# Designing an antibody against AF_2072

A protein surface that mixes oily side chains with charged ones poses a chemical problem: a binder must cover the former without leaving the latter cut off from both water and partners. The site considered here, on the UPF0235 protein AF_2072 from Euryarchaeota, is such a surface.

Target sequence: MREAKDGVLISVHVSPGSKEVSFSYDEWRRAVEVRIKSPAKEGKANRELLGIFRQIFGEVELVSGEKSRSKVLKGKRE

Starting antibody Fv: VH: QVQLVQSGAEVKKPGASVKVSCKASGYSLFISIMHWVRQAPGQGLEWMGYIFRAFGIIKYNEKFRGKATMTSDTSASTAYMELSSLRSDDTAVYYCARDSMNARGFDYWGQGTTVTVSS VL: DIVMTQSPSTLSASVGDRVTITCKASQDIDDDLAWYQQKPGKAPKLLISDATTLQSGVPSRFSGSGSGTEFTLTISSLQPDDFATYFCQQEYEGPITFGQGTKLEIK

The two are predicted to dock like this:
Amino acid sequence: MREAKDGVLISVHVSPGSKEVSFSYDEWRRAVEVRIKSPAKEGKANRELLGIFRQIFGEVELVSGEKSRSKVLKGKRE
Amino acid sequence: QVQLVQSGAEVKKPGASVKVSCKASGYSLFISIMHWVRQAPGQGLEWMGYIFRAFGIIKYNEKFRGKATMTSDTSASTAYMELSSLRSDDTAVYYCARDSMNARGFDYWGQGTTVTVSS
Amino acid sequence: DIVMTQSPSTLSASVGDRVTITCKASQDIDDDLAWYQQKPGKAPKLLISDATTLQSGVPSRFSGSGSGTEFTLTISSLQPDDFATYFCQQEYEGPITFGQGTKLEIK
Repeated sequence: MREAKDGVLISVHVSPGSKEVSFSYDEWRRAVEVRIKSPAKEGKANRELLGIFRQIFGEVELVSGEKSRSKVLKGKRE
Repeated sequence: QVQLVQSGAEVKKPGASVKVSCKASGYSLFISIMHWVRQAPGQGLEWMGYIFRAFGIIKYNEKFRGKATMTSDTSASTAYMELSSLRSDDTAVYYCARDSMNARGFDYWGQGTTVTVSS
Repeated sequence: DIVMTQSPSTLSASVGDRVTITCKASQDIDDDLAWYQQKPGKAPKLLISDATTLQSGVPSRFSGSGSGTEFTLTISSLQPDDFATYFCQQEYEGPITFGQGTKLEIK
């Protein structure tokens, strides 16, 4: 996770199809590992992921990795 | 400018608890990882664990699981570590340290809090 | 747990000397290594991140090298201010571990 001038860049690894939403930190990848309930199908996983991160950061956008489990999100913090 | 200021020295009896505070300024404690490290007298550094408040992630070195409890209050920009059931071998300097976001290493450290446990 | 072994445990050197401190990891840790300087009664100070990256405000006489299992910290021309204990640290996998330290004595 890195600070940027107008927000925070967050490296994320997504595990879809989980029983519950949960977080862990992958120190090797320097990434937040996120387990989500939605299946790996297409836009569903991305919508759930963005919804979760909007609750934490307010404004969130997907910067890269739209079709990958490895994604970069940008969160706005004052 | 980033600064970590810890609470003052503590002298405790065996069996007591102590709660060390670490006030952060110059950055967001919420979106950062805070580590705790101890150094017994004349000894090296020993990693105790970290807290990553934004995601509710707390990871302990297994040696300290059940001994240490790490929390934080982001509205007060303060991280805490509580040590329970103190023994004389818990005598050490305890540091909070900020994880570097871009690289390996802890780039800012608190000044340390000496905890002395004597019977 | 990954064991970090420093050598030597104590090093005596004169001002102006080139000194080298070695840190060996018990397994491959890529470049996930940091070096710290600690003076008596003070918190450690980060000198080098990612094995080779010099931190802002650290004198250029400090350098780091290595990858995998063997790493070195070098001071190219020892100054009186460099009297301290030096630690390496791995962050490749948990638990995070430090070397036992190298005490550098100026003499």

Each reported effect rests on a model's assessment of a predicted interface, so structures and outcomes alike are computed, not measured. Antibody residues are marked heavy or light, and numbering runs sequentially along each chain. Each trial modifies the running best, initially the starting Fv, and is compared with it.

## Heavy CDR2 and light CDR3

Trial 1. The starting Fv cannot be placed reliably on the target, so its contacts are unknown. What does heavy Phe55→Leu do?

Prediction: The replacement is expected to reduce affinity and is dropped. Placement remains uncertain, so no contacts explain the result.

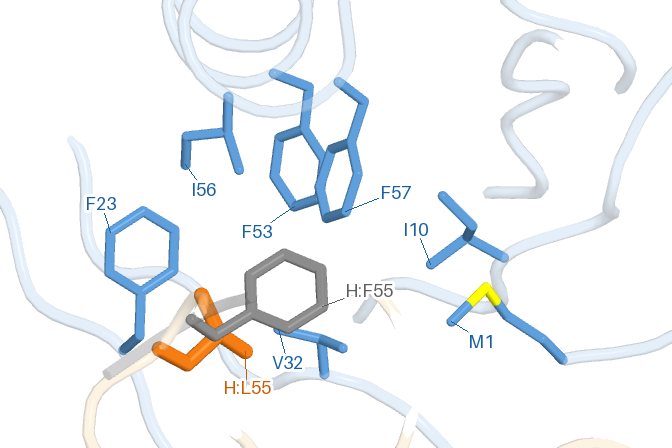
Heavy Phe55→Leu, with the old side chain gray, the new one orange and target residues blue, including Phe23, Val32, Phe53 and Phe57. Each close-up shows one of several predicted models, with close polar atoms joined by dashes; the discussion ignores those that don't recur across predictions.

Trial 2. What happens with heavy Ile57→Thr and light Tyr92→Trp, again without known contacts?

Prediction: Together they are expected to reduce affinity, and neither is kept. The complex stays unresolved, and their effects cannot be separated.

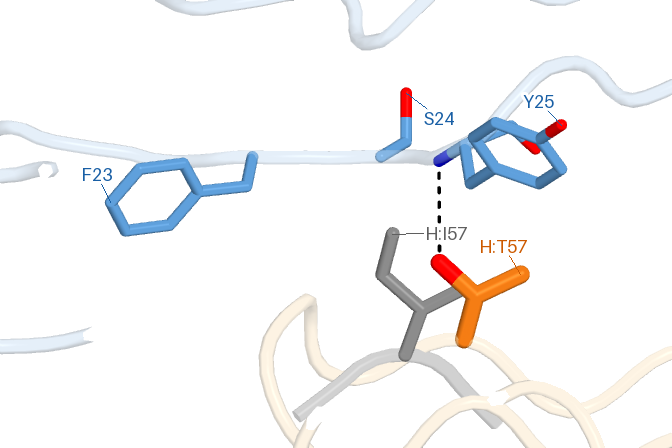
Heavy Ile57→Thr beside target Phe23, Ser24 and Tyr25.

Trial 3. How does an aromatic ring, heavy Ile57→Tyr, fare alone?

Prediction: Reduced affinity is expected, still with no dependable structure to explain it. The starting Fv remains the running best.

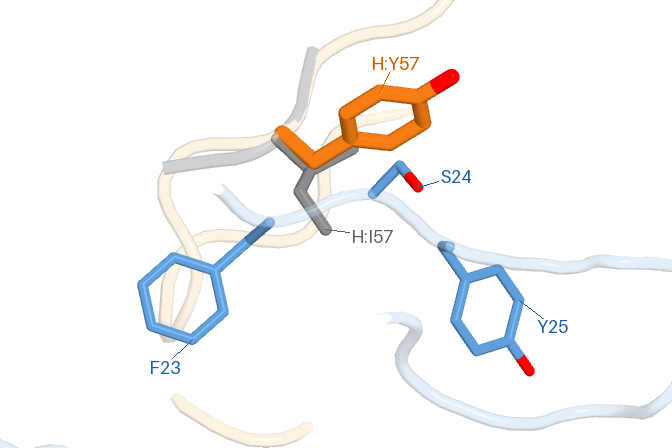
Heavy Ile57→Tyr beside target Phe23, Ser24 and Tyr25.

## Heavy CDR3 and neighbouring loops

Trial 4. Heavy Asn102→Asp adds a negative charge and heavy Arg104→Gly removes a positive one, at positions with no known partners. What follows?

Prediction: The pair is expected to enhance affinity and joins the running best. The complex now has a credible arrangement. Heavy Asp102 lies against target Met1 and Arg2, hydrogen-bonds to the Met1 backbone, and uses its own backbone to bond with target Arg30, which heavy Gly104 just grazes. A less positive loop may suit these arginines, though neither replacement can be credited alone.

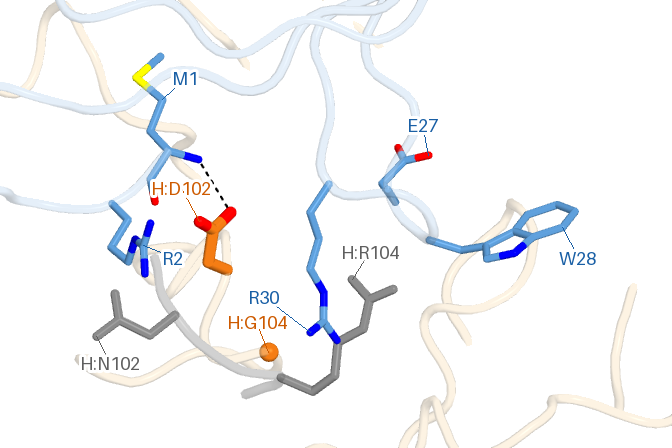
Heavy Asn102→Asp and Arg104→Gly with target Met1, Arg2, Glu27, Trp28 and Arg30.

Trial 5. Heavy Met101 rests against target Met1 and Tyr25, and light Tyr92 against target Trp28. What about heavy Met101→Phe with light Tyr92→Ser?

Prediction: This combination is expected to reduce affinity and is set aside. Heavy Phe101 keeps only the Met1 contact, and light Ser92 hardly reaches Trp28. Either loss of packing could be responsible.

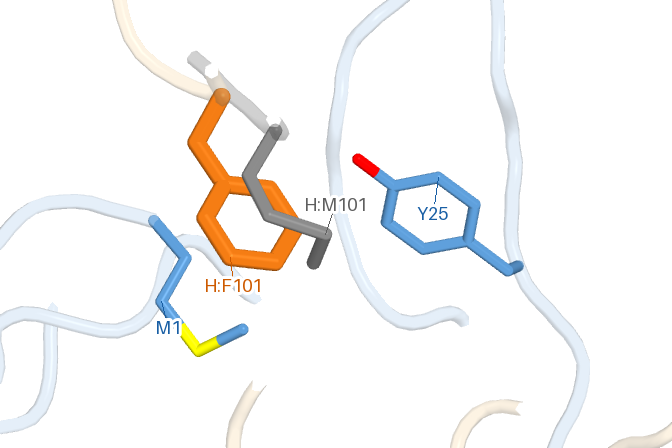
Heavy Met101→Phe near target Met1 and Tyr25.

Trial 6. Heavy Ile33 meets target Tyr25, while heavy Ile57 covers target Phe23, Ser24 and Tyr25. What comes of heavy Ile33→Met and Ile57→Thr?

Prediction: They are expected to reduce affinity greatly and are discarded. The antibody no longer has a reliable placement. One or both isoleucines may supply a close nonpolar fit against this target strand.

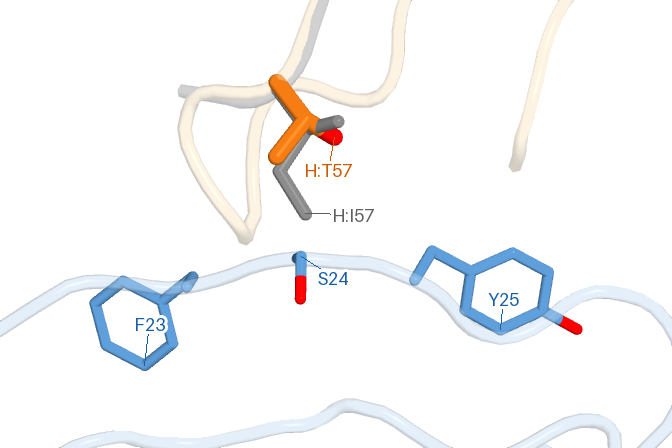
Heavy Ile57→Thr, with the variant laid onto the earlier design's pose, beside target Phe23, Ser24 and Tyr25.

## Around target Trp28, Arg30 and the amino terminus

Trial 7. Light Tyr92 leans on target Trp28. What does light Tyr92→Asn do?

Prediction: Affinity is expected to stay about the same, and tyrosine is retained. Light Asn92 only brushes Trp28, suggesting that this ring packing contributes little. That points tentatively to heavy Phe101 in trial 5, although serine and asparagine need not behave alike.

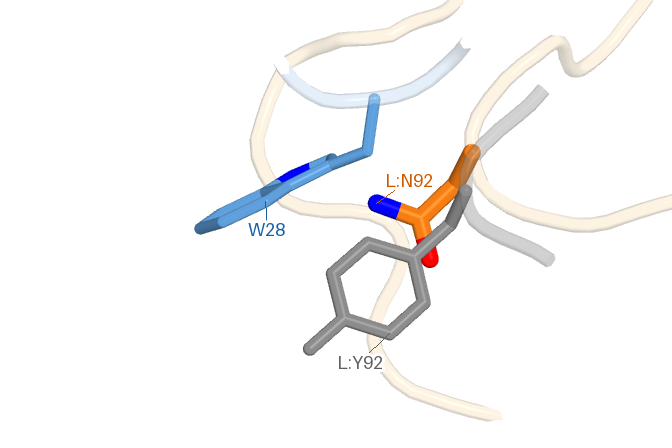
Light Tyr92→Asn next to target Trp28.

Trial 8. Light Asp32 forms a salt bridge with target Arg30. What happens when light Asp32→Arg reverses its charge?

Prediction: The reversal is expected to enhance affinity greatly and is carried forward. Light Arg32 hydrogen-bonds to the target Trp28 backbone and lies against Trp28 and Arg30. Heavy Met101 gains a backbone hydrogen bond to target Arg30, while heavy Tyr50 loses its packing with target Glu27. The long side chain's packing and the new bonds apparently outweigh the lost salt bridge and the nearby like charge.

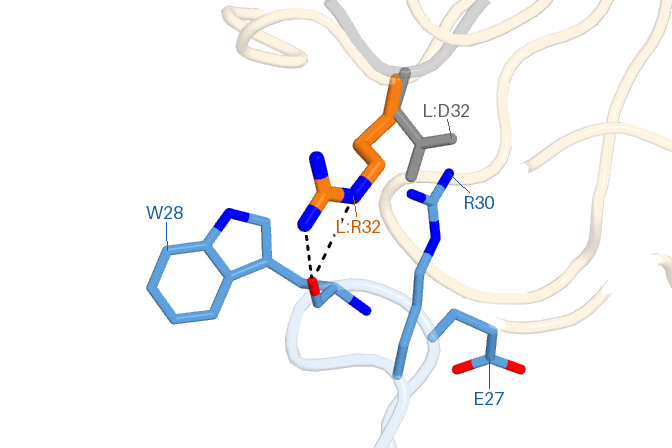
Light Asp32→Arg with target Glu27, Trp28 and Arg30.

Trial 9. Heavy Tyr27 skims target Glu3. Heavy Asp102 bonds with target Met1 and Arg30 and now forms a salt bridge with target Arg2. How do heavy Tyr27→Ala and Asp102→Thr fare?

Prediction: A reduction in affinity is expected, so both are dropped. Heavy Ala27 has no lasting contact, and heavy Thr102 retains only its backbone bond to Arg30. Losing the Met1 and Arg2 interactions is a plausible cause, though not an isolated one.

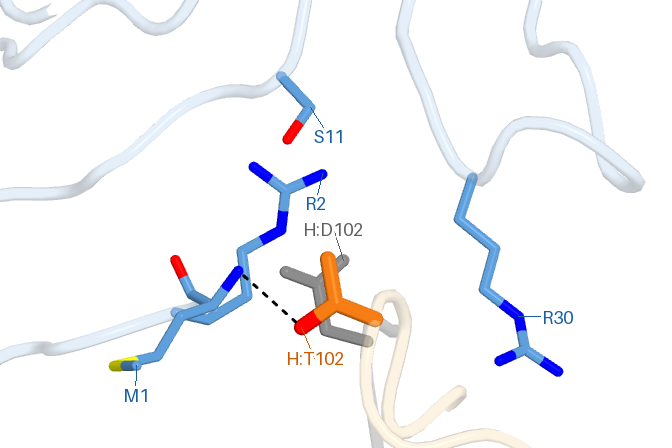
Heavy Asp102→Thr with target Met1, Arg2, Ser11 and Arg30.

Trial 10. Light Arg32 engages target Trp28 and Arg30, and light Asp50 pairs with the charge of that same Arg30. What follows light Arg32→Ile and Asp50→Gln?

Prediction: These replacements are expected to reduce affinity sharply, and the running best stands. Light Ile32 scarcely meets Trp28, and light Gln50 has no steady partner. Heavy Asp102 loses its bond to target Arg30, although heavy Tyr50 regains target Glu27. The cost probably comes from dismantling the polar network around Trp28 and Arg30.

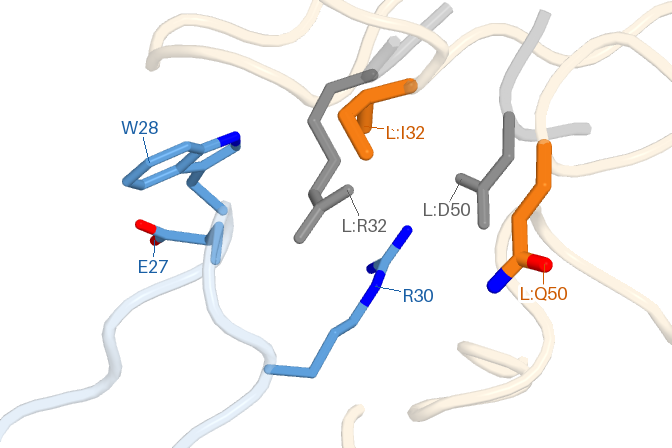
Light Arg32→Ile and Asp50→Gln with target Glu27, Trp28 and Arg30.

## The nonpolar patch and the surrounding contacts

Trial 11. Heavy Ile31 touches target Val8 and Phe57, while heavy Phe55 sits among target Phe23, Val32, Phe53, Ile56 and Phe57. What do heavy Ile31→Gln and Phe55→Met do?

Prediction: Greatly reduced affinity is expected, and neither is kept. The antibody's position becomes uncertain. Polar glutamine may suit this oily patch poorly, and methionine may fill it less well than a ring, as may leucine in trial 1.

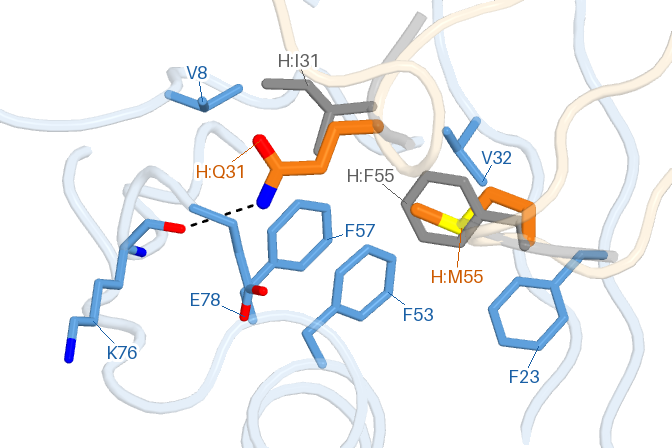
Heavy Ile31→Gln and Phe55→Met with target residues including Val8, Phe23, Val32, Phe53 and Phe57.

Trial 12. Heavy Asp102 contacts target Met1, Arg2 and Arg30, and light Arg32 contacts target Trp28 and Arg30. What about heavy Asp102→Leu with light Arg32→Asp?

Prediction: The pair is expected to reduce affinity greatly and is rejected. Heavy Leu102 packs against both target arginines and bonds to them through its backbone, but loses Met1 and the Arg2 salt bridge. Salt bridges form from light Asp32 to target Arg30 and from heavy Arg98 to target Glu3. Undoing trial 8, including its hydrogen bonds, may explain much of the decline.

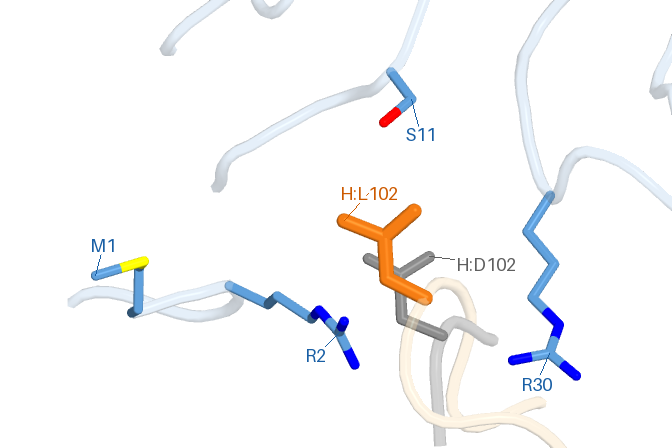
Heavy Asp102→Leu with target Met1, Arg2, Ser11 and Arg30.

Trial 13. Heavy Phe30 lies against target Ile56. What is the effect of heavy Phe30→Lys?

Prediction: Expected affinity is essentially unchanged, and phenylalanine stays. Heavy Lys30 hydrogen-bonds to the Ile56 backbone, while heavy Phe52 loses contact with target Val32. The new bond may offset the lost packing.

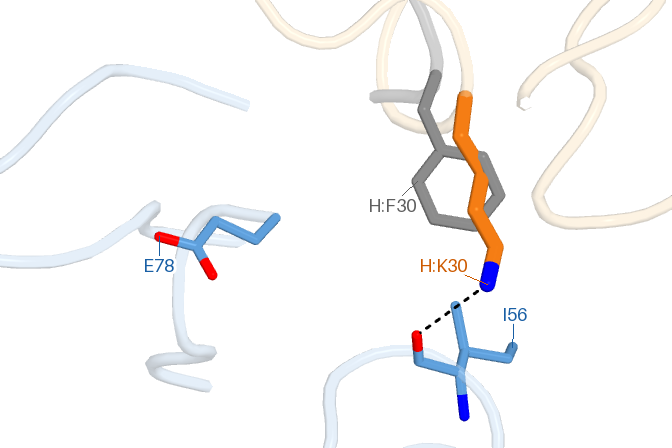
Heavy Phe30→Lys near target Ile56 and Glu78.

## From target Tyr25 to Arg30

Trial 14. Heavy Met101 touches target Met1, Tyr25 and Arg30, and light Arg32 spans target Trp28 and Arg30. How do heavy Met101→Val and light Arg32→Lys compare?

Prediction: They are expected to reduce affinity and are not retained. Heavy Val101 loses Tyr25, and light Lys32 loses Trp28 while staying near the positive Arg30. Reach and shape seem to matter beyond nonpolar character or charge, at one position or both.

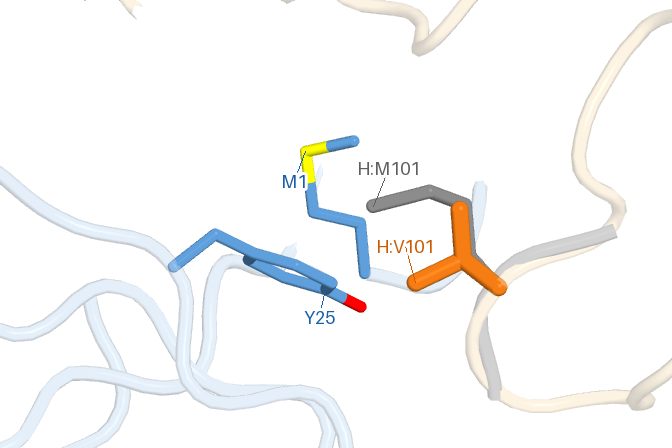
Heavy Met101→Val near target Met1 and Tyr25.

Trial 15. Light Gly94 grazes target Glu27, and light Ile96 has no consistent target contact. What results from light Gly94→Ala and Ile96→Leu?

Prediction: Enhanced affinity is expected, and both enter the running best. Light Ala94 still only grazes Glu27, but light Leu96 and heavy Tyr50 now pack against it, while heavy Lys59 loses its salt bridge to it. Light Tyr92 gains a backbone-to-backbone hydrogen bond with target Trp28. A closer fit around this loop may be the reason, with each replacement's share unknown.

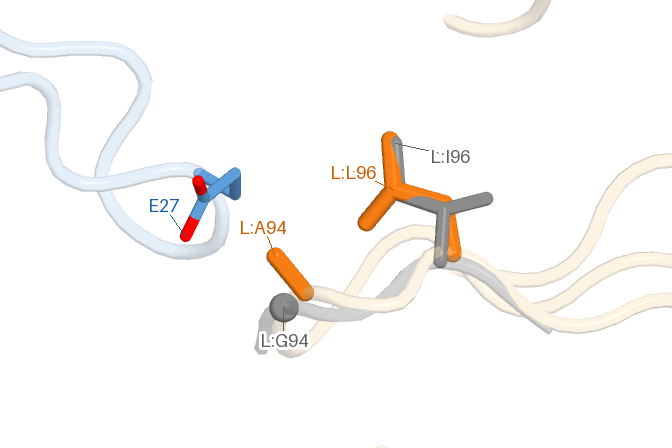
Light Gly94→Ala and Ile96→Leu beside target Glu27.

## The whole interface

The overall best carries heavy Asn102→Asp and Arg104→Gly, plus light Asp32→Arg, Gly94→Ala and Ile96→Leu. Together they are expected to enhance affinity greatly over the start, with a confidently modelled interface.

Final sequence: VH: QVQLVQSGAEVKKPGASVKVSCKASGYSLFISIMHWVRQAPGQGLEWMGYIFRAFGIIKYNEKFRGKATMTSDTSASTAYMELSSLRSDDTAVYYCARDSMDAGGFDYWGQGTTVTVSS VL: DIVMTQSPSTLSASVGDRVTITCKASQDIDDRLAWYQQKPGKAPKLLISDATTLQSGVPSRFSGSGSGTEFTLTISSLQPDDFATYFCQQEYEAPLTFGQGTKLEIK

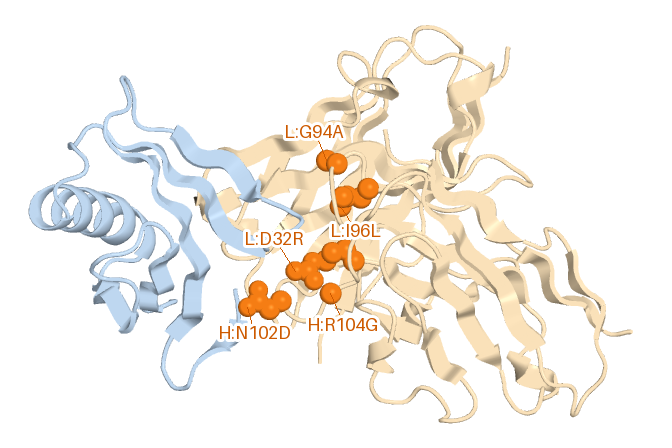
The final complex, with the target pale blue, the binder pale orange and side chains that differ from the start as orange spheres.

The predictions favor an aromatic ring at heavy 55 in the target's nonpolar patch, with heavy Ile31 alongside, and nonpolar heavy Ile33, Ile57 and Met101 around target Tyr25. They favor acidic heavy Asp102, accompanied by heavy Gly104, near the target's amino terminus. Along target Glu27 to Arg30, they favor a long hydrogen-bonding arginine at light 32, an acid at light 50, and light Leu96 with light Ala94. Many of these preferences rest on paired replacements.

Heavy 30 and light 92 each tolerate a polar alternative. The predictions argue against thinning the central nonpolar contacts, removing the acid at heavy 102, or choosing light 32 by charge complementarity alone.